Designing a minibinder against a Synechococcales oxidoreductase

The target is an SDR family NAD(P)-dependent oxidoreductase from Synechococcales.

Target sequence: MASGTTVVVGAAHGIGAAIARRVARETWTSKLIIAGISDEPMHALASELSRDDLPVEVVHVDLADQSSIAALVAATGEAERVAIAAGIYTSAPALETTREQIDSVMAINLFGVFFTAQGYSR

Starting binder: MSEKLRQLLYRLLELLIEAMIKYPGDDGPQLVVFIDKDGNKIKFSLYVAKEDDDDFSKVLYDSIEITN

All structures and outcomes here are computed rather than measured, with the effect of each substitution inferred from how a structure prediction model scores the interface.

What does L31S do to the starting binder, whose first-strand L31 only grazes target I84, A85, A86 and N109? Predicted affinity falls sharply. The model cannot place this design reliably, so contacts offer no explanation, though the leucine may supply hydrophobic bulk that a small, polar serine lacks.

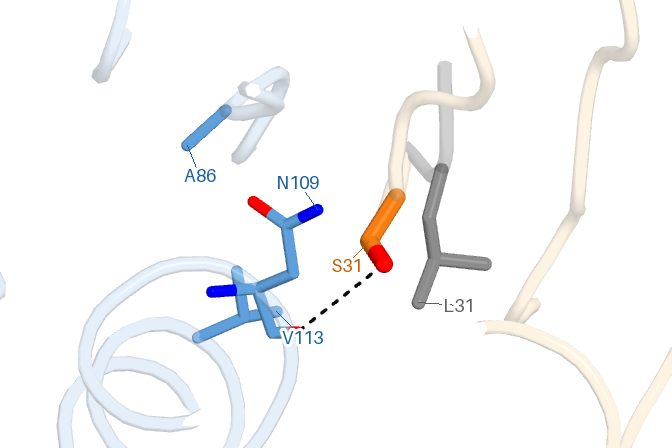
L31S beside target A86, N109 and V113, with the old side chain gray, the new one orange and target residues blue. In every panel, a dashed line is a polar contact in that particular model; some don't hold up in repeat predictions, and the text doesn't count them.

How do G28V, D36F, K37H and D54L fare together? Binder G28 and D54 brush target Y89 and A18 respectively, D36 forms a salt bridge with target R81, and K37 meets target E80 and Y120. The design is a poorer predicted binder than the start. L54 reaches target I15 and A18, but F36 merely rests against target R81, and H37 keeps its hydrogen bonds while losing the packing on target Y120. These losses may outweigh the added hydrophobic contact.

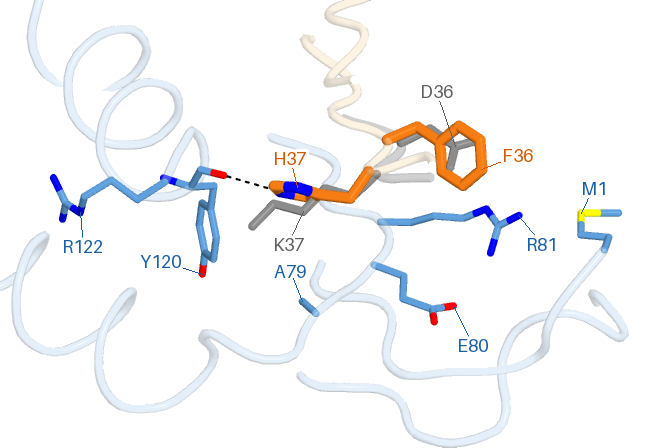
K37H and D36F near target E80, R81 and Y120.

What follows from L31F, K50Y and F56L? Binder L31 and K50 make only glancing contacts, while third-strand F56 lies against target A18, I19 and R22. The combination is inferior by the score. F31 gains a backbone hydrogen bond with target A86 and packs more broadly, but L56 touches only target I15, and Y50 holds no contact. Giving up the F56 site plausibly costs more than F31 adds.

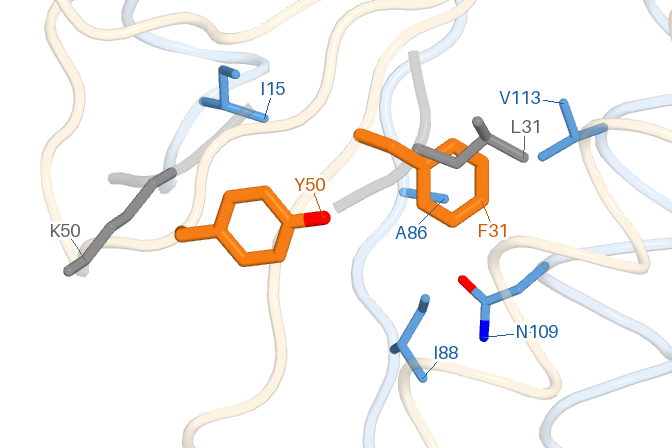
L31F and K50Y with target I15, A86, I88, N109 and V113.

Does K50R matter, given that this second-strand lysine only skims target I15? Predicted affinity rises, and the design becomes the current lead. Arginine skims the same residue, so its own contacts do not explain the gain. The effect may be indirect: binder L5 now reaches target Q118, and binder F34 trades target W28, R81 and V82 for I19.

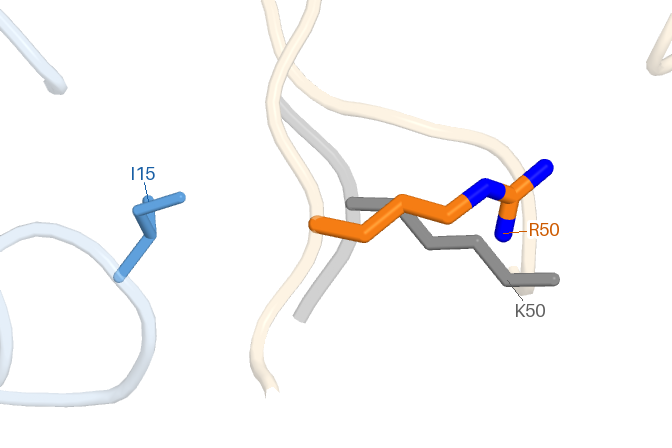
K50R next to target I15.

With R50 carried forward, what does F56H do to the ring resting on target A18, I19 and R22? It is predicted to be very damaging. Histidine makes no lasting contact, and binder L12 and L16 lose target V113 and N109. The smaller, more polar ring probably suits this largely hydrophobic patch poorly.

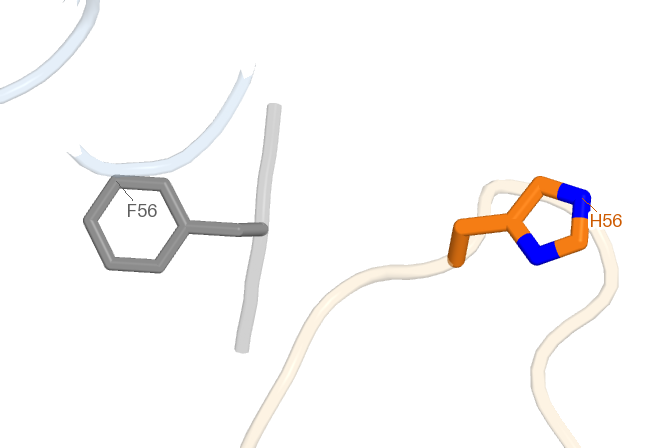
F56H, with the old binder overlaid on the new pose.

What about I35L, F44L, A49F and F56K? Binder I35 sits against target V82, A117 and Y120, F44 against target A117, A49 against target I15, and F56 on the patch around target I19. Predicted affinity falls below the current lead's. L35 keeps its backbone pairing but loses target Y120, and the other new residues find no stable partner. Lost packing is the likely cause, though no single substitution can be blamed.

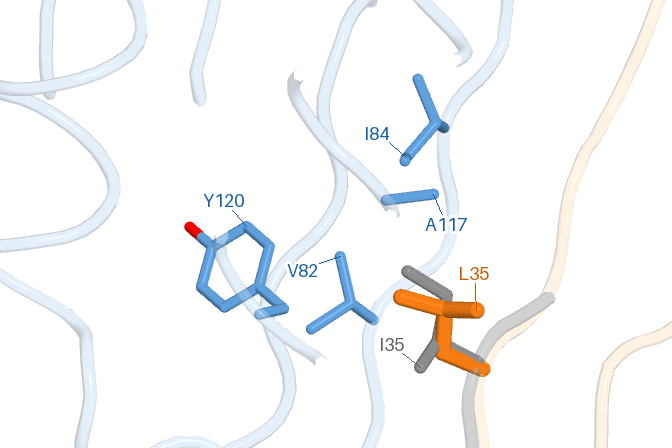
I35L among target V82, I84, A117 and Y120.

How does the binder respond to M20N, I35V, I42T and F56Y? Its helical M20 contacts target I102, I42 contacts target S121, and I35 and F56 occupy the sites just described. This is a far poorer predicted binder. The pose shifts, N20 meets target M106, V35 packs only against target A117, T42 grazes target S121, and Y56 disengages. Shrinking several hydrophobic side chains at once may unseat the binder.

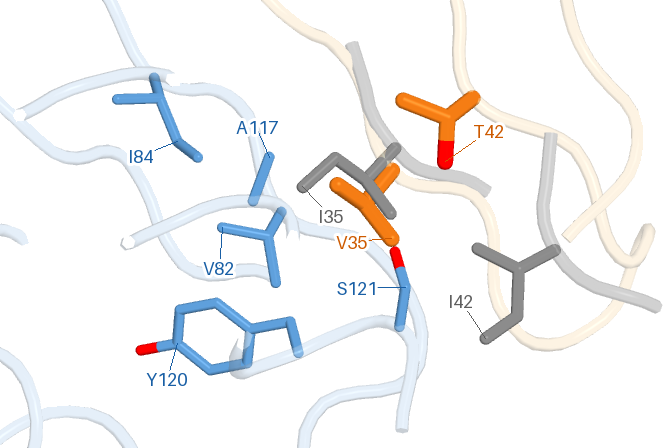
I35V and I42T with target V82, A117, Y120 and S121.

What comes of L13Q, L16Q and F56E? In the binder helix, L13 touches target M106 and L110 and L16 touches target N109, while F56 covers its usual patch. The set is predicted to be damaging. Q13 retains target L110, Q16 moves to target M106, and E56 makes no persistent contact, even with the positive target R22. Polar groups seem ill matched to these mostly nonpolar surfaces.

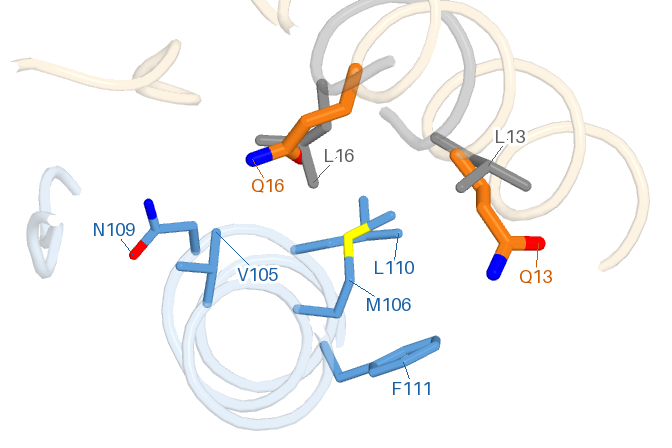
L13Q and L16Q facing target M106, N109 and L110.

What does M20N do alone, replacing the methionine that leans on target I102? Predicted affinity drops steeply. Asparagine has no steady partner, the binder shifts, and its L12 and L16 lose target V113, F114 and N109. In this background, the long nonpolar methionine apparently helps hold the helix in place.

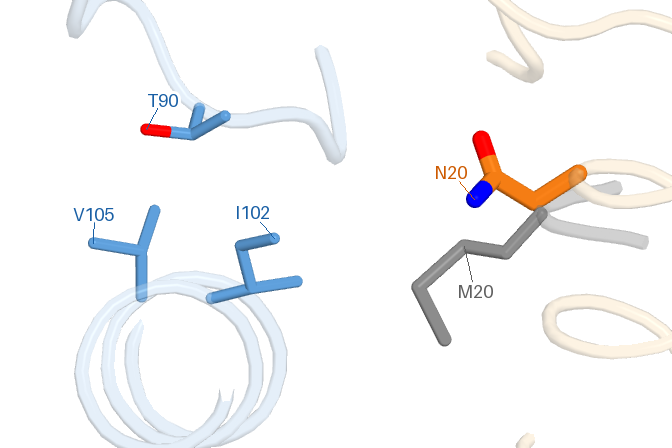
M20N near target T90, I102 and V105.

Where do D26E, F34M, R50K and K58G leave the design? Binder D26 and R50 brush target Y89 and I15 respectively, F34 covers target I19 and A83, and K58 sits near the like-charged target R22. By the score, it is inferior to the current lead. M34 keeps only target A83, and binder D55 loses its salt bridge to target R22. Those losses and the reversal of K50R may outweigh any relief from charge repulsion.

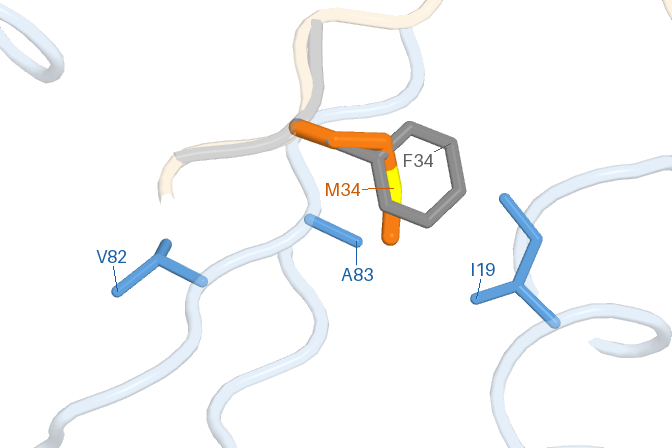
F34M beside target I19, V82 and A83.

What is the effect of L13F, I42Y and A49I, which enlarge side chains touching target M106 and L110, S121, and I15 respectively? The design is far inferior by the score. All keep their partners, and Y42 adds a hydrogen bond to the backbone of target R122. However, binder K37 lets go of target Y120 and the salt bridge from binder D55 breaks, suggesting that extra bulk disturbs the fit elsewhere.

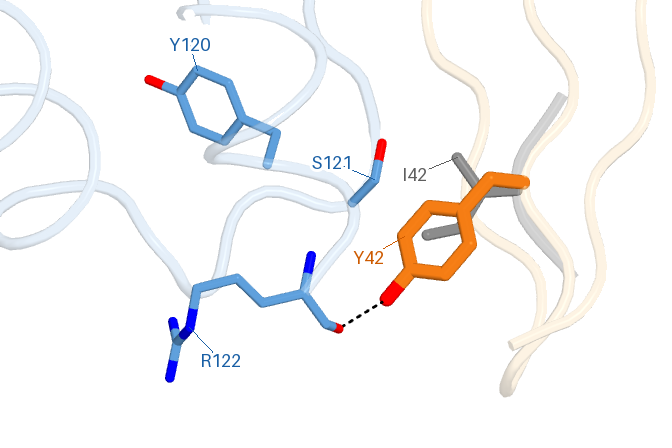
I42Y with target Y120, S121 and R122.

How does I42T fare by itself, at the second-strand position resting on target S121? Predicted affinity falls. Threonine still meets that serine, as binder F44 now does, but binder K37 stops packing against target Y120. The larger, nonpolar isoleucine may support this edge of the interface better.

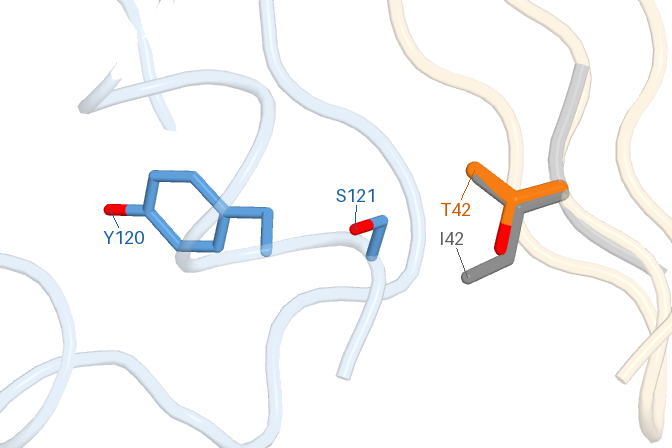
I42T next to target Y120 and S121.

What do I35V, R50K and E51D do together? Binder I35 contacts target V82, A117 and Y120, R50 skims target I15, and E51 lies on target G14. They are predicted to be strongly damaging. V35 keeps its backbone hydrogen bond but packs only against target A117, while K50 and D51 lose touch. Each side chain is shorter, and the losses of reach may add up.

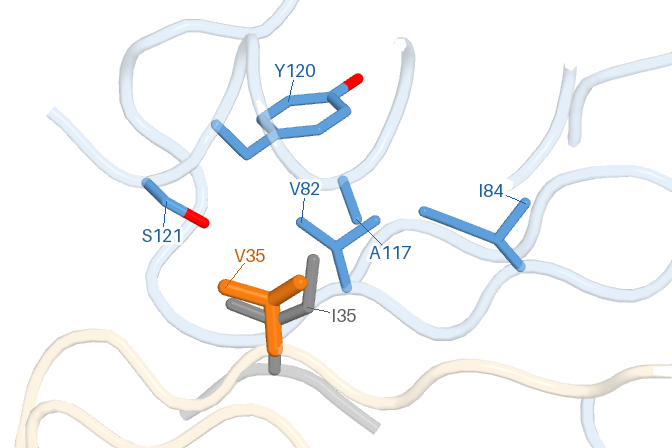
I35V among target V82, I84, A117, Y120 and S121.

What happens with L5D, F44L and D54T? Binder L5 lies against target F114 and Q118, F44 meets target A117, and D54 grazes target A18. The result is a poorer predicted binder. D5 and L44 merely brush target R122 and S121 respectively, and T54 has no regular contact. Uncovering the hydrophobic face of this target helix is a plausible cost.

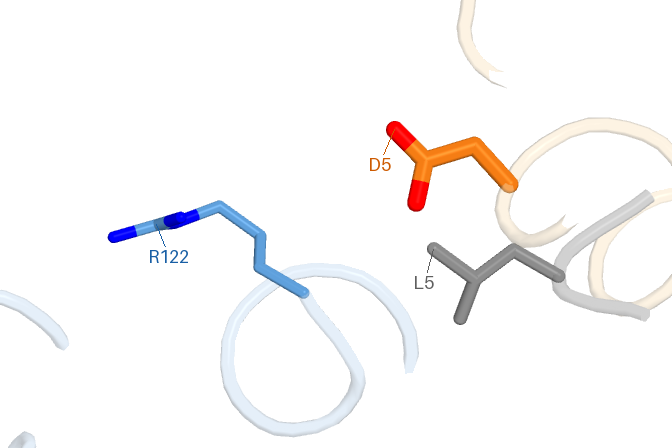
L5D near target R122, with the old binder overlaid on the new pose.

How do P24F, I35V, D54G and V59E play out? Binder loop residues P24 and D54 lightly touch target S91 and A18 respectively, I35 fills its site by target V82, and V59 has no steady partner. The set is predicted to be advantageous, and all four substitutions enter the current lead. F24 settles against target T90, T97 and I102, V35 again packs only against target A117, and G54 and E59 stay free of the target. The new aromatic contact is the likeliest contributor, although no design isolates it.

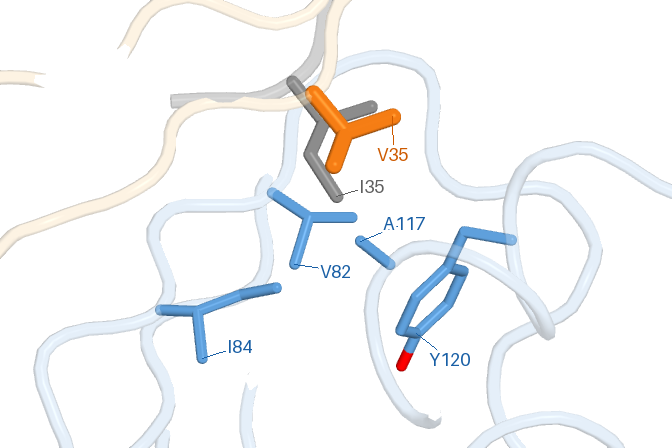
I35V beside target V82, I84, A117 and Y120.

On this background, what do L5Q, M20N and D26N do? Binder L5 now rests on target S121, M20 on target N109 and L110, and D26 brushes target Y89. Predicted affinity falls a long way. No reliable pose emerges, so contacts cannot say why, though making both ends of the helix more polar may loosen it.

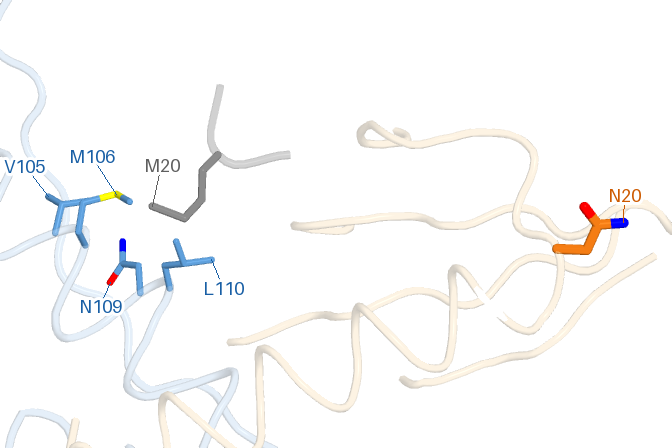
M20N near target V105, M106, N109 and L110, with the variant overlaid on the earlier pose.

What results from M20N, D36E and F56Y? Binder M20 contacts target N109 and L110, D36 pairs with target R81, and F56 covers target I15, A18, I19 and R22. The design is superior by the score and becomes the current lead. N20 keeps target N109, and E36 gives up the salt bridge, only grazing target E80. Y56 preserves the ring's packing and adds a hydrogen bond to target R22, which may help, though the substitutions cannot be separated. M20N and F56Y both appeared in poorer designs, so context probably matters: binder F24 now covers target I102, perhaps making methionine less necessary.

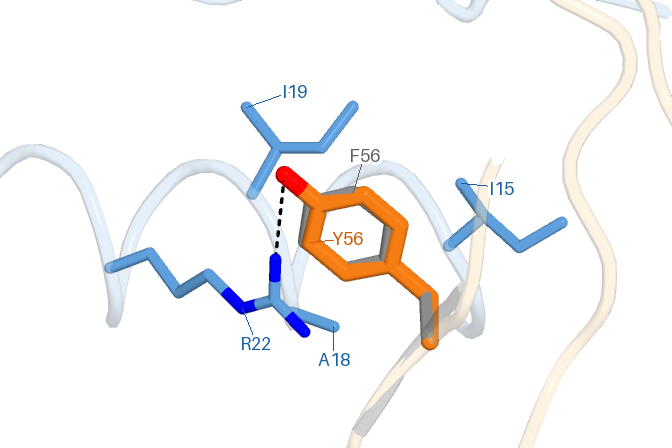
F56Y with target I15, A18, I19 and R22.

That design is the best overall and a far better predicted binder than the start. It carries M20N, P24F, I35V, D36E, K50R, D54G, F56Y and V59E.

Final sequence: MSEKLRQLLYRLLELLIEANIKYFGDDGPQLVVFVEKDGNKIKFSLYVAREDDGDYSKELYDSIEITN

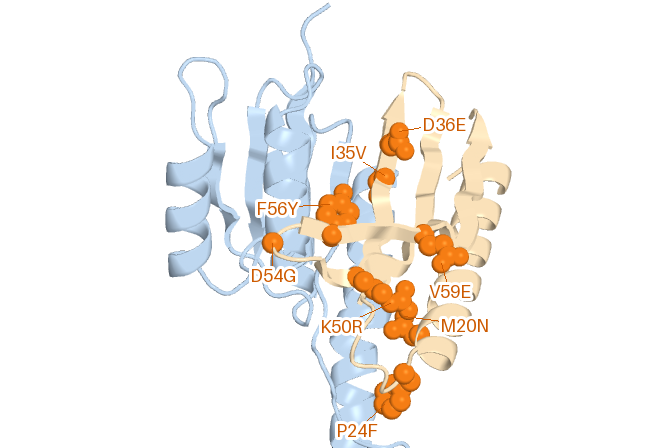
The whole final complex, with the target pale blue, the binder pale orange and side chains that differ from the start as orange spheres.

The predictions favor a binder strand whose V33, V35 and K37 pair backbone to backbone with target I84, V82 and E80. Hydrophobic binder V32 and F34 cover target I19, A83 and A85, while K37 also holds target Y120. Alongside, the binder helix presents leucines 9, 12, 13 and 16 and I17 to the nonpolar face formed by target L110, V113 and F114.

They also favor two aromatic anchors: binder F24 against target T90, T97, I102 and V105, and phenylalanine or tyrosine at binder position 56 against target I15, A18, I19 and R22, with binder D55 supplying a salt bridge to that arginine. Within the binder, arginine is preferred to lysine at 50, and isoleucine to threonine at 42.

The predictions disfavor serine at binder position 31, histidine at 56, and combinations that remove that ring, make the helix leucines polar or enlarge several contacting side chains at once. Asparagine at 20 and valine at 35 appear in improved designs only alongside F24, so each is best judged in the context of the whole binder.